Target, a bacterial DUF493 domain-containing protein: MDFTKLQNLLDEQVNWPEHYQFKFVVKSEKKMQVLELLDEHHVSEKLSRNGKYTSITSKKLLHSSDEVIQVYEKMSKIEGVISL

Starting nanobody (VHH): QVQLVESGGGLVQPGRSLRLSCAASGYNLNVHSAAWYRQAPGKQRELVASILGIDITTYADSVKGRFTISRDNGKNTVYLQMNSLKPEDTAVYYCNVGTEDYWGQGTQVTVSS

Here is the predicted structure of the unmutated complex.
Amino acid sequence: MDFTKLQNLLDEQVNWPEHYQFKFVVKSEKKMQVLELLDEHHVSEKLSRNGKYTSITSKKLLHSSDEVIQVYEKMSKIEGVISL
Amino acid sequence: QVQLVESGGGLVQPGRSLRLSCAASGYNLNVHSAAWYRQAPGKQRELVASILGIDITTYADSVKGRFTISRDNGKNTVYLQMNSLKPEDTAVYYCNVGTEDYWGQGTQVTVSS
């Protein structure tokens, strides 16, 4: 997955540092794989009605677009994670 | 405050196309993710498509190859091009910005003979 265009957009439009917010949706059985990548983020979780999916929202003060891309790159390796 | 306005819905025959628009104010869609959801009567709201940045997209299996999400950076607008519409696509369609819990009023799409 190529994040070059997203990174260029972040570099053009975001004034770092910034409290950056992420949102991920994943099957609930895999949620710990997502949470492990969000160390030191402020995290909240919301379970779907049937419990099969977990929505994970996080916030952290980030200092560059590189830090954002590193999160998305790591998440892209987890099968079935939707980055919103 | 953030406002999202969906438009472009309507009544169409099967096999036809519609293009939905989501105009945002008070929120810059150029950097953030956006998504389209739909909800048919009596059913749970489901993710239809999402876009991260300008070209990183995800689609529900039921719409792959028929629907395309896109954005126009200059107009702060997100689109859903819906081709080859089927009766099962009948629903209210909502846009959502992925990092915030802001929802528009929705736009009705009805696919029927």

The site combines the target's N-terminal residues and helical surfaces (F3, K5, L6, L10, Q13, Y72) with strand residues such as Q21, I82 and the terminal L84. Numbering is sequential along each chain and follows no antibody scheme. All structures and binding effects here are computed, and none has been measured. Each candidate edits the incumbent, the best nanobody so far.

## Candidate 1

What does I54V do in CDR2?

Prediction: It gives a better predicted binder, which becomes the incumbent. Valine rests against target K5 just as isoleucine does. The smaller branched side chain evidently suffices, but the contacts do not explain the gain.

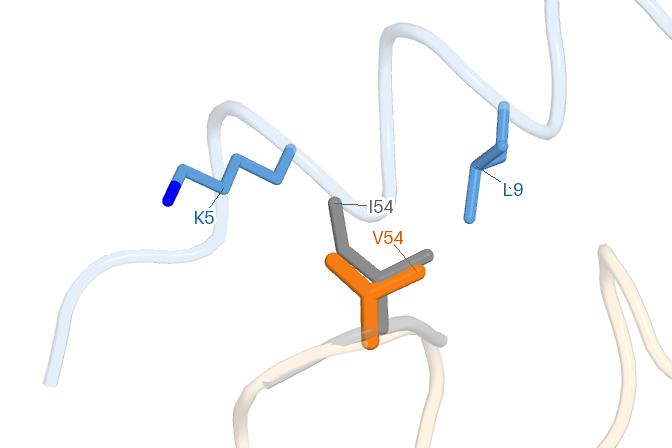
I54V, with the old side chain gray, the new one orange and target K5 and L9 blue. These views use one predicted model apiece and draw its polar contacts as dashes; the text counts only contacts that most of the models share.

## Candidate 2

How does T99S fare in CDR3?

Prediction: This is a far poorer predicted binder. Serine keeps threonine's hydrogen bond and packing with target Q21 but, lacking the methyl group, leaves target F22 and K23. Binder D101 also loses its salt bridge to target K46. New contacts elsewhere, with target Q13 and L84, apparently do not compensate.

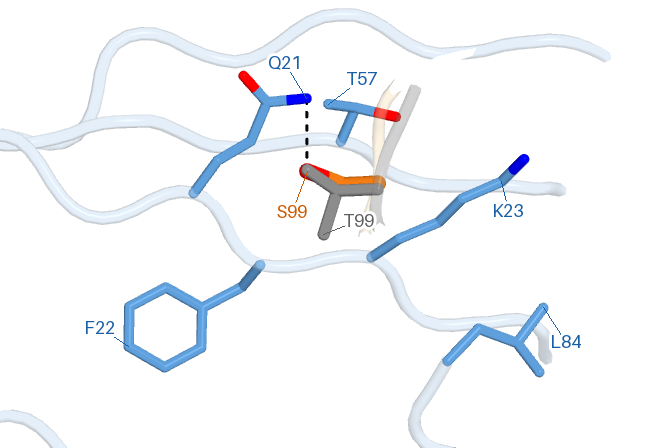
T99S beside target Q21, F22 and K23.

## Candidate 3

What follows from D55F in CDR2?

Prediction: The candidate is a much poorer predicted binder, with no dependable pose. Aspartate forms a salt bridge with target K5, which an uncharged ring cannot replace, so the charge probably matters.

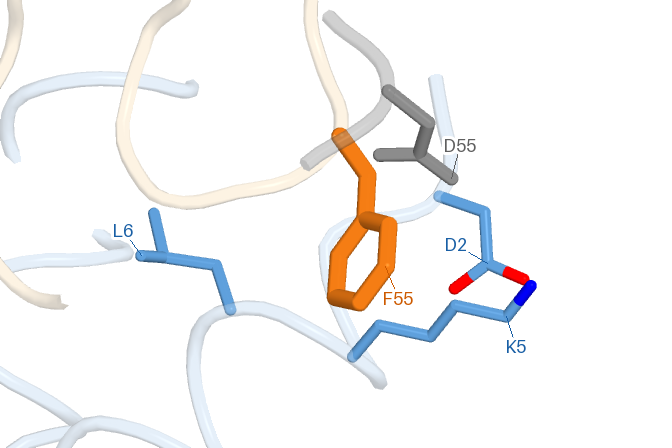
D55F with target D2, K5 and L6.

## Candidate 4

What happens with S50F in CDR2?

Prediction: A far poorer predicted binder results, and its placement is uncertain. Serine only grazes target I82 and L84. Although these are hydrophobic neighbors, there may be too little room for a ring.

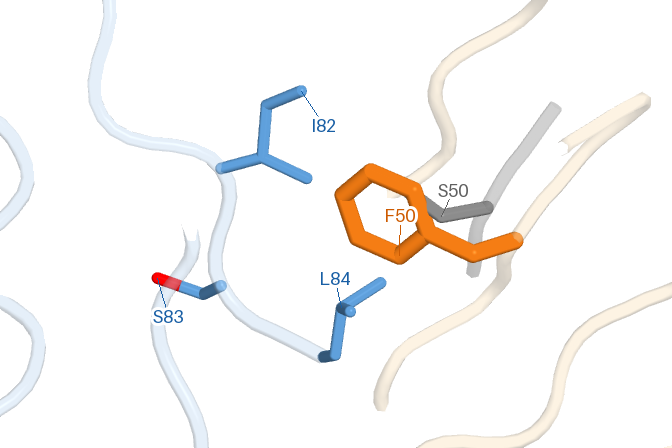
S50F near target I82, S83 and L84.

## Candidate 5

How does S33V in CDR1 compare?

Prediction: It is a better predicted binder and takes over as incumbent. Serine lies against target L84, while valine covers S83 too, plausibly giving this strand a closer nonpolar fit. Binder L47 also moves from target I82 to L84, and binder N30 gains a hydrogen bond to target Q13.

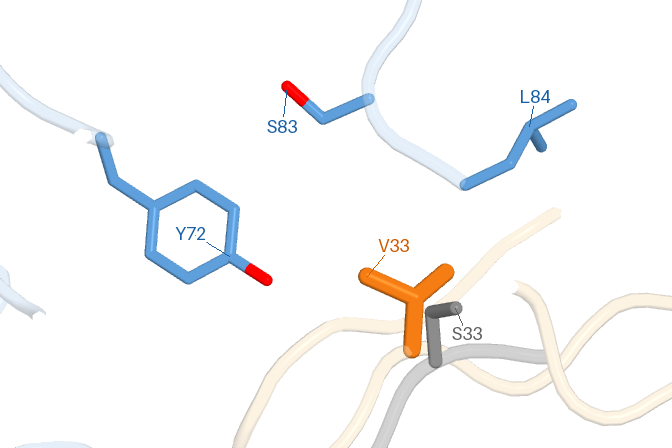
S33V with target Y72, S83 and L84.

## Candidate 6

What is the effect of H32F in CDR1?

Prediction: It is about as good a predicted binder as the incumbent, which stays. Histidine sits against target Y20, whereas phenylalanine, in a different pose, meets target M1, F3, L6, Y72, S83 and L84. This largely hydrophobic patch suits a ring, but the rearrangement brings no net gain.

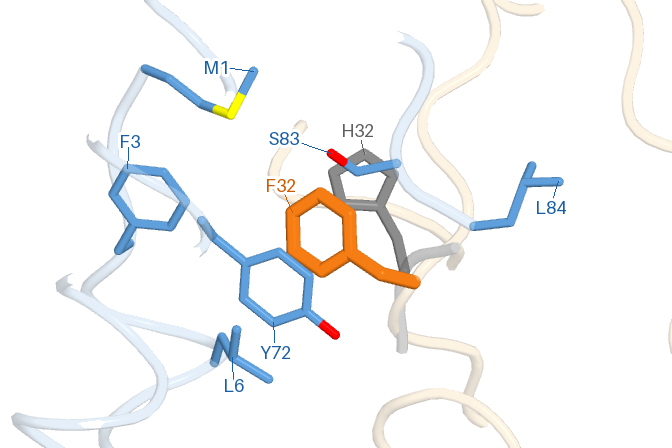
H32F with target M1, F3, L6, Y72, S83 and L84.

## Candidate 7

Where does G98D in CDR3 lead?

Prediction: It leads to a much poorer predicted binder. Glycine lightly touches target K23 and L84. Aspartate's backbone hydrogen-bonds to target Q21, but binder T99 loses target F22. Adding a side chain may disturb how the loop lies along the strand.

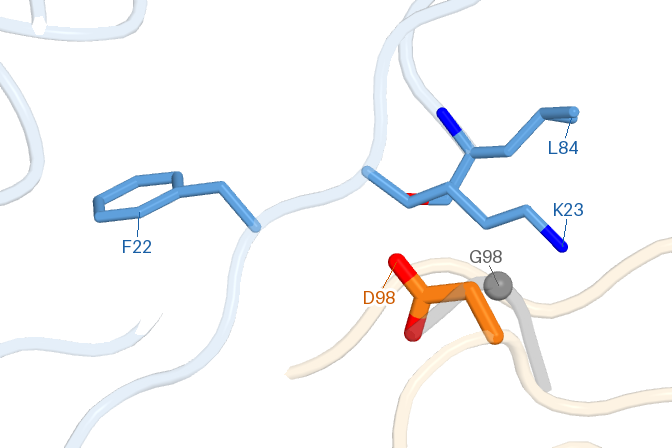
G98D near target F22, K23 and L84.

## Candidate 8

What does G53S do in CDR2?

Prediction: The result is a far poorer predicted binder. Glycine skims target L6 and L9, while serine ends up against target Y20 in another pose. The original arrangement may need glycine's small size or backbone flexibility.

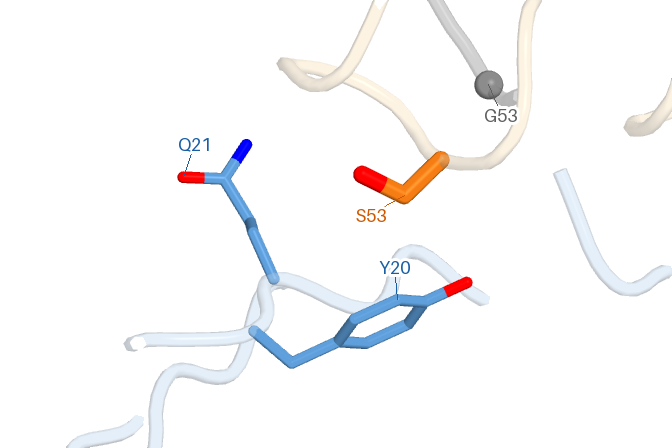
G53S with target Y20 and Q21.

## Candidate 9

How does N30S/G98N, spanning CDR1 and CDR3, fare?

Prediction: The pair makes a poorer predicted binder. Serine keeps asparagine's hydrogen bond to target Q13 but loses the packing. N98 only brushes target Q21 and L84, and binder T99 again leaves target F22. Either edit could be responsible.

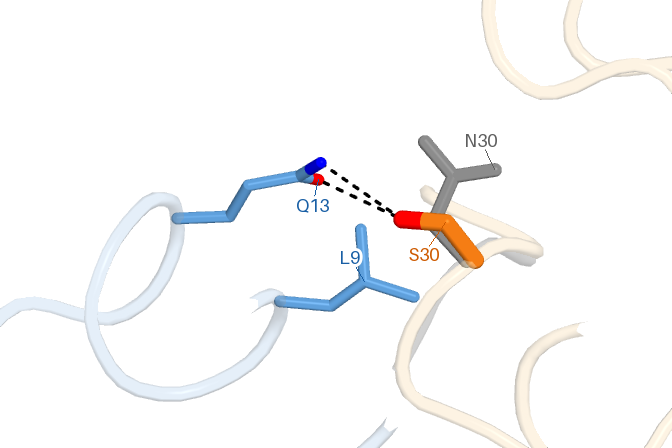
N30S beside target L9 and Q13.

## Candidate 10

What comes of N30L in CDR1?

Prediction: This candidate is a poorer predicted binder. Leucine cannot make asparagine's hydrogen bond to target Q13 and has only faint contact with target L9 and Q13. Binder V31 gains contact with that glutamine, but the polar pairing seems more valuable.

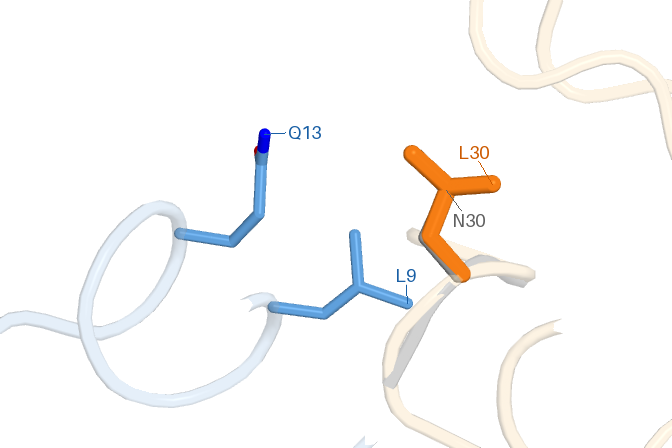
N30L beside target L9 and Q13.

## Candidate 11

How does T99Y in CDR3 compare?

Prediction: Tyrosine gives a far poorer predicted binder. Threonine nestles against target Q21 and F22. The ring contacts and hydrogen-bonds to Q21, but F22 is lost and the pose shifts, suggesting too much bulk for this strand.

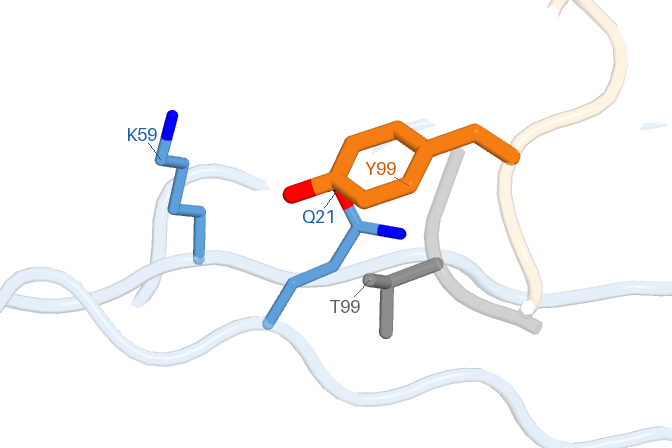
T99Y with target Q21 and K59.

## Candidate 12

What happens with A35V at the end of CDR1?

Prediction: It is a much poorer predicted binder. Alanine just reaches target L84, while valine grazes target L9 in a different pose. Even this modest enlargement may crowd the original fit.

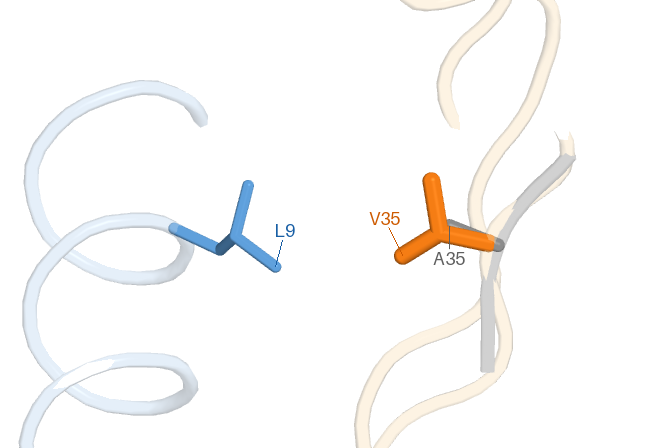
A35V near target L9.

## Candidate 13

What follows from G98Y in CDR3?

Prediction: A far poorer predicted binder emerges, without a reliable pose. A large ring replaces the glycine that skirts target K23 and L84. Together with the aspartate result, this suggests little tolerance for a side chain here.

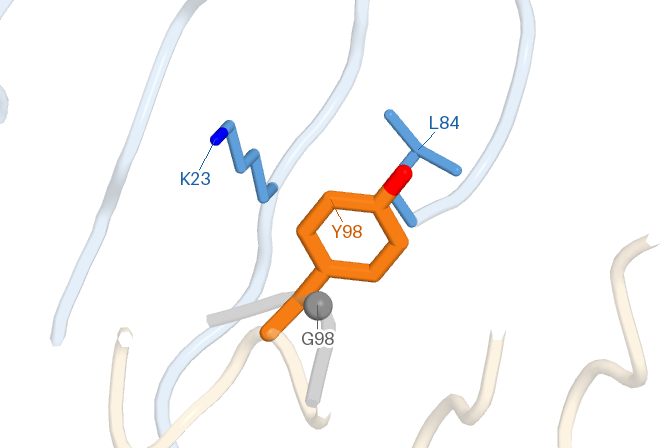
G98Y with target K23 and L84.

## Candidate 14

What is the effect of I56F in CDR2?

Prediction: The edit yields a poorer predicted binder. Both side chains lean on target M1 and F3, so the ring finds no new partner. Binder T99 meanwhile loses target F22, perhaps because the extra bulk nudges the rest of the interface.

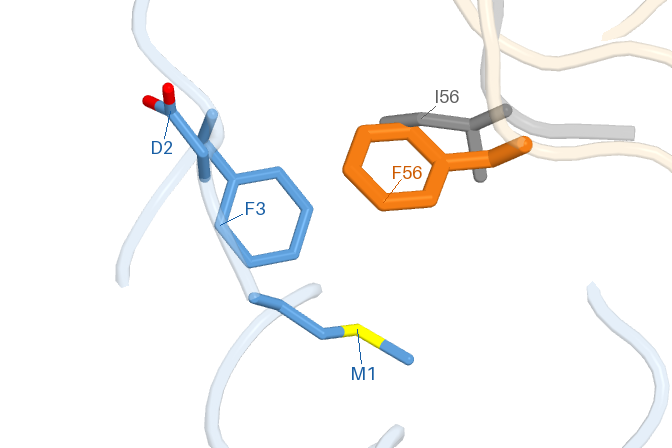
I56F beside target M1, D2 and F3.

## Candidate 15

How does T99S/E100G fare in CDR3?

Prediction: Together they make a better predicted binder, the new incumbent. S99 retains threonine's packing against target Q21 and F22 and adds hydrogen bonds to Q21 involving backbone atoms of both chains. G100 gives up glutamate's hydrogen bond to Q21 and merely brushes it.

Glycine may let the loop settle closer to the strand. T99S alone fares badly in candidate 2, so context seems to matter. That candidate also lacks S33V, however, and E100G is never tried alone, so neither edit can take sole credit.

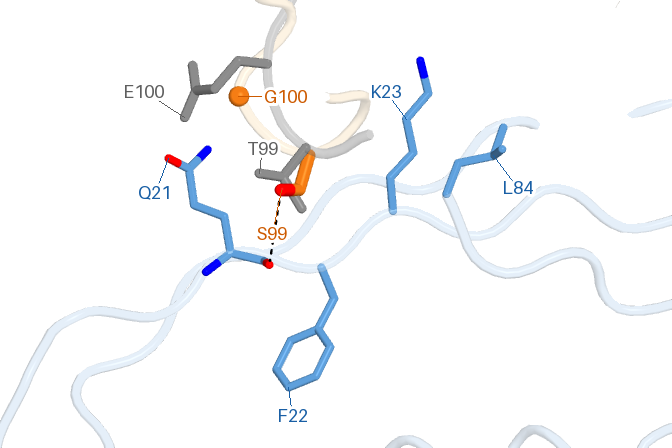
T99S/E100G with target Q21, F22, K23 and L84.

## Candidate 16

What does S99H do in CDR3?

Prediction: Histidine makes a much poorer predicted binder. It still hydrogen-bonds to target Q21, reaches target T57 and forms a backbone hydrogen bond to target K23. Yet serine's backbone bonding with Q21 and its contact with target F22 disappear, so the ring probably displaces the loop.

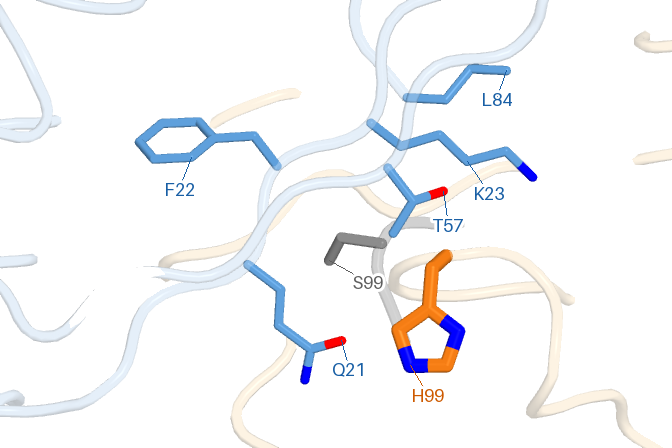
S99H with target Q21, F22, K23 and T57.

## Candidate 17

Where does V33T in CDR1 lead?

Prediction: The outcome is a poorer predicted binder. Threonine resembles valine in shape, with a hydroxyl replacing one methyl, and it holds target L84 but loses S83. The same contact is missing with serine, supporting a preference for a nonpolar side chain.

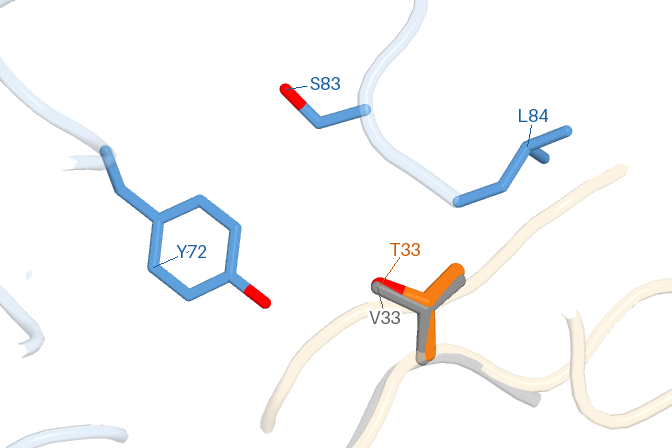
V33T with target Y72, S83 and L84.

## Candidate 18

What comes of N30I/S99V, in CDR1 and CDR3?

Prediction: This is a far poorer predicted binder. I30 lies against target L9 and Q13, and V99 against target Q21 and F22, while binder V31 gains target Q13. However, the hydrogen bonds from position 30 to Q13 and from position 99 to Q21 vanish. Packing seems a weak substitute, though the two effects cannot be separated.

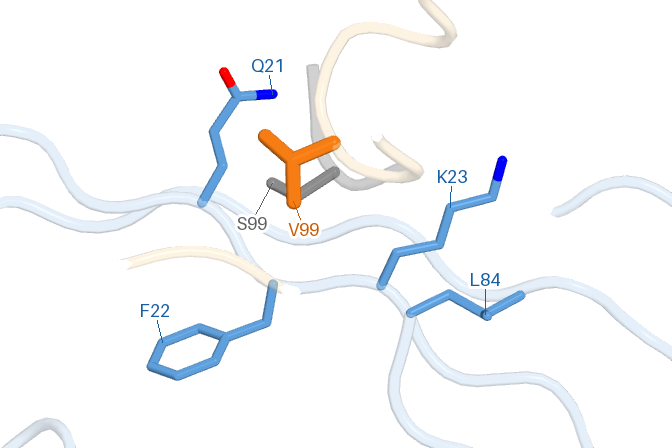
S99V with target Q21, F22, K23 and L84.

## What the target wants

The best design is candidate 15, carrying S33V/I54V/T99S/E100G. It is a far better predicted binder than the starting nanobody, and its interface is modelled with confidence.

Final sequence: QVQLVESGGGLVQPGRSLRLSCAASGYNLNVHVAAWYRQAPGKQRELVASILGVDITTYADSVKGRFTISRDNGKNTVYLQMNSLKPEDTAVYYCNVGSGDYWGQGTQVTVSS

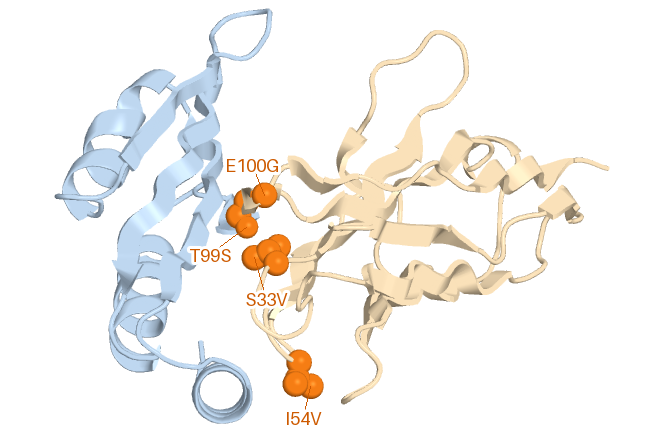
The whole final complex, with the target pale blue, the binder pale orange and side chains that differ from the start as orange spheres.

The predictions favor moderately sized nonpolar side chains over the target's hydrophobic surface. Binder V33 covers target S83 and L84, binder V54 rests on target K5, and binder I56 meets target M1 and F3. Binder V31 (against target L9, L10 and V14), L47 (against target L84) and L52 (against target L6 and Y72) complete this packing, though none is varied here.

Polar partners are favored at specific points: an acidic residue at binder position 55 for target K5, asparagine at 30 for target Q13, and serine at 99, accompanied by G100, for target Q21 and F22.

The predictions also favor keeping binder A35, S50, G53 and G98 small. They argue against rings at 50, 55, 56, 98 and 99, a hydroxyl at 33, and trading the hydrogen bonds to target Q13 and Q21 for hydrophobic contact alone.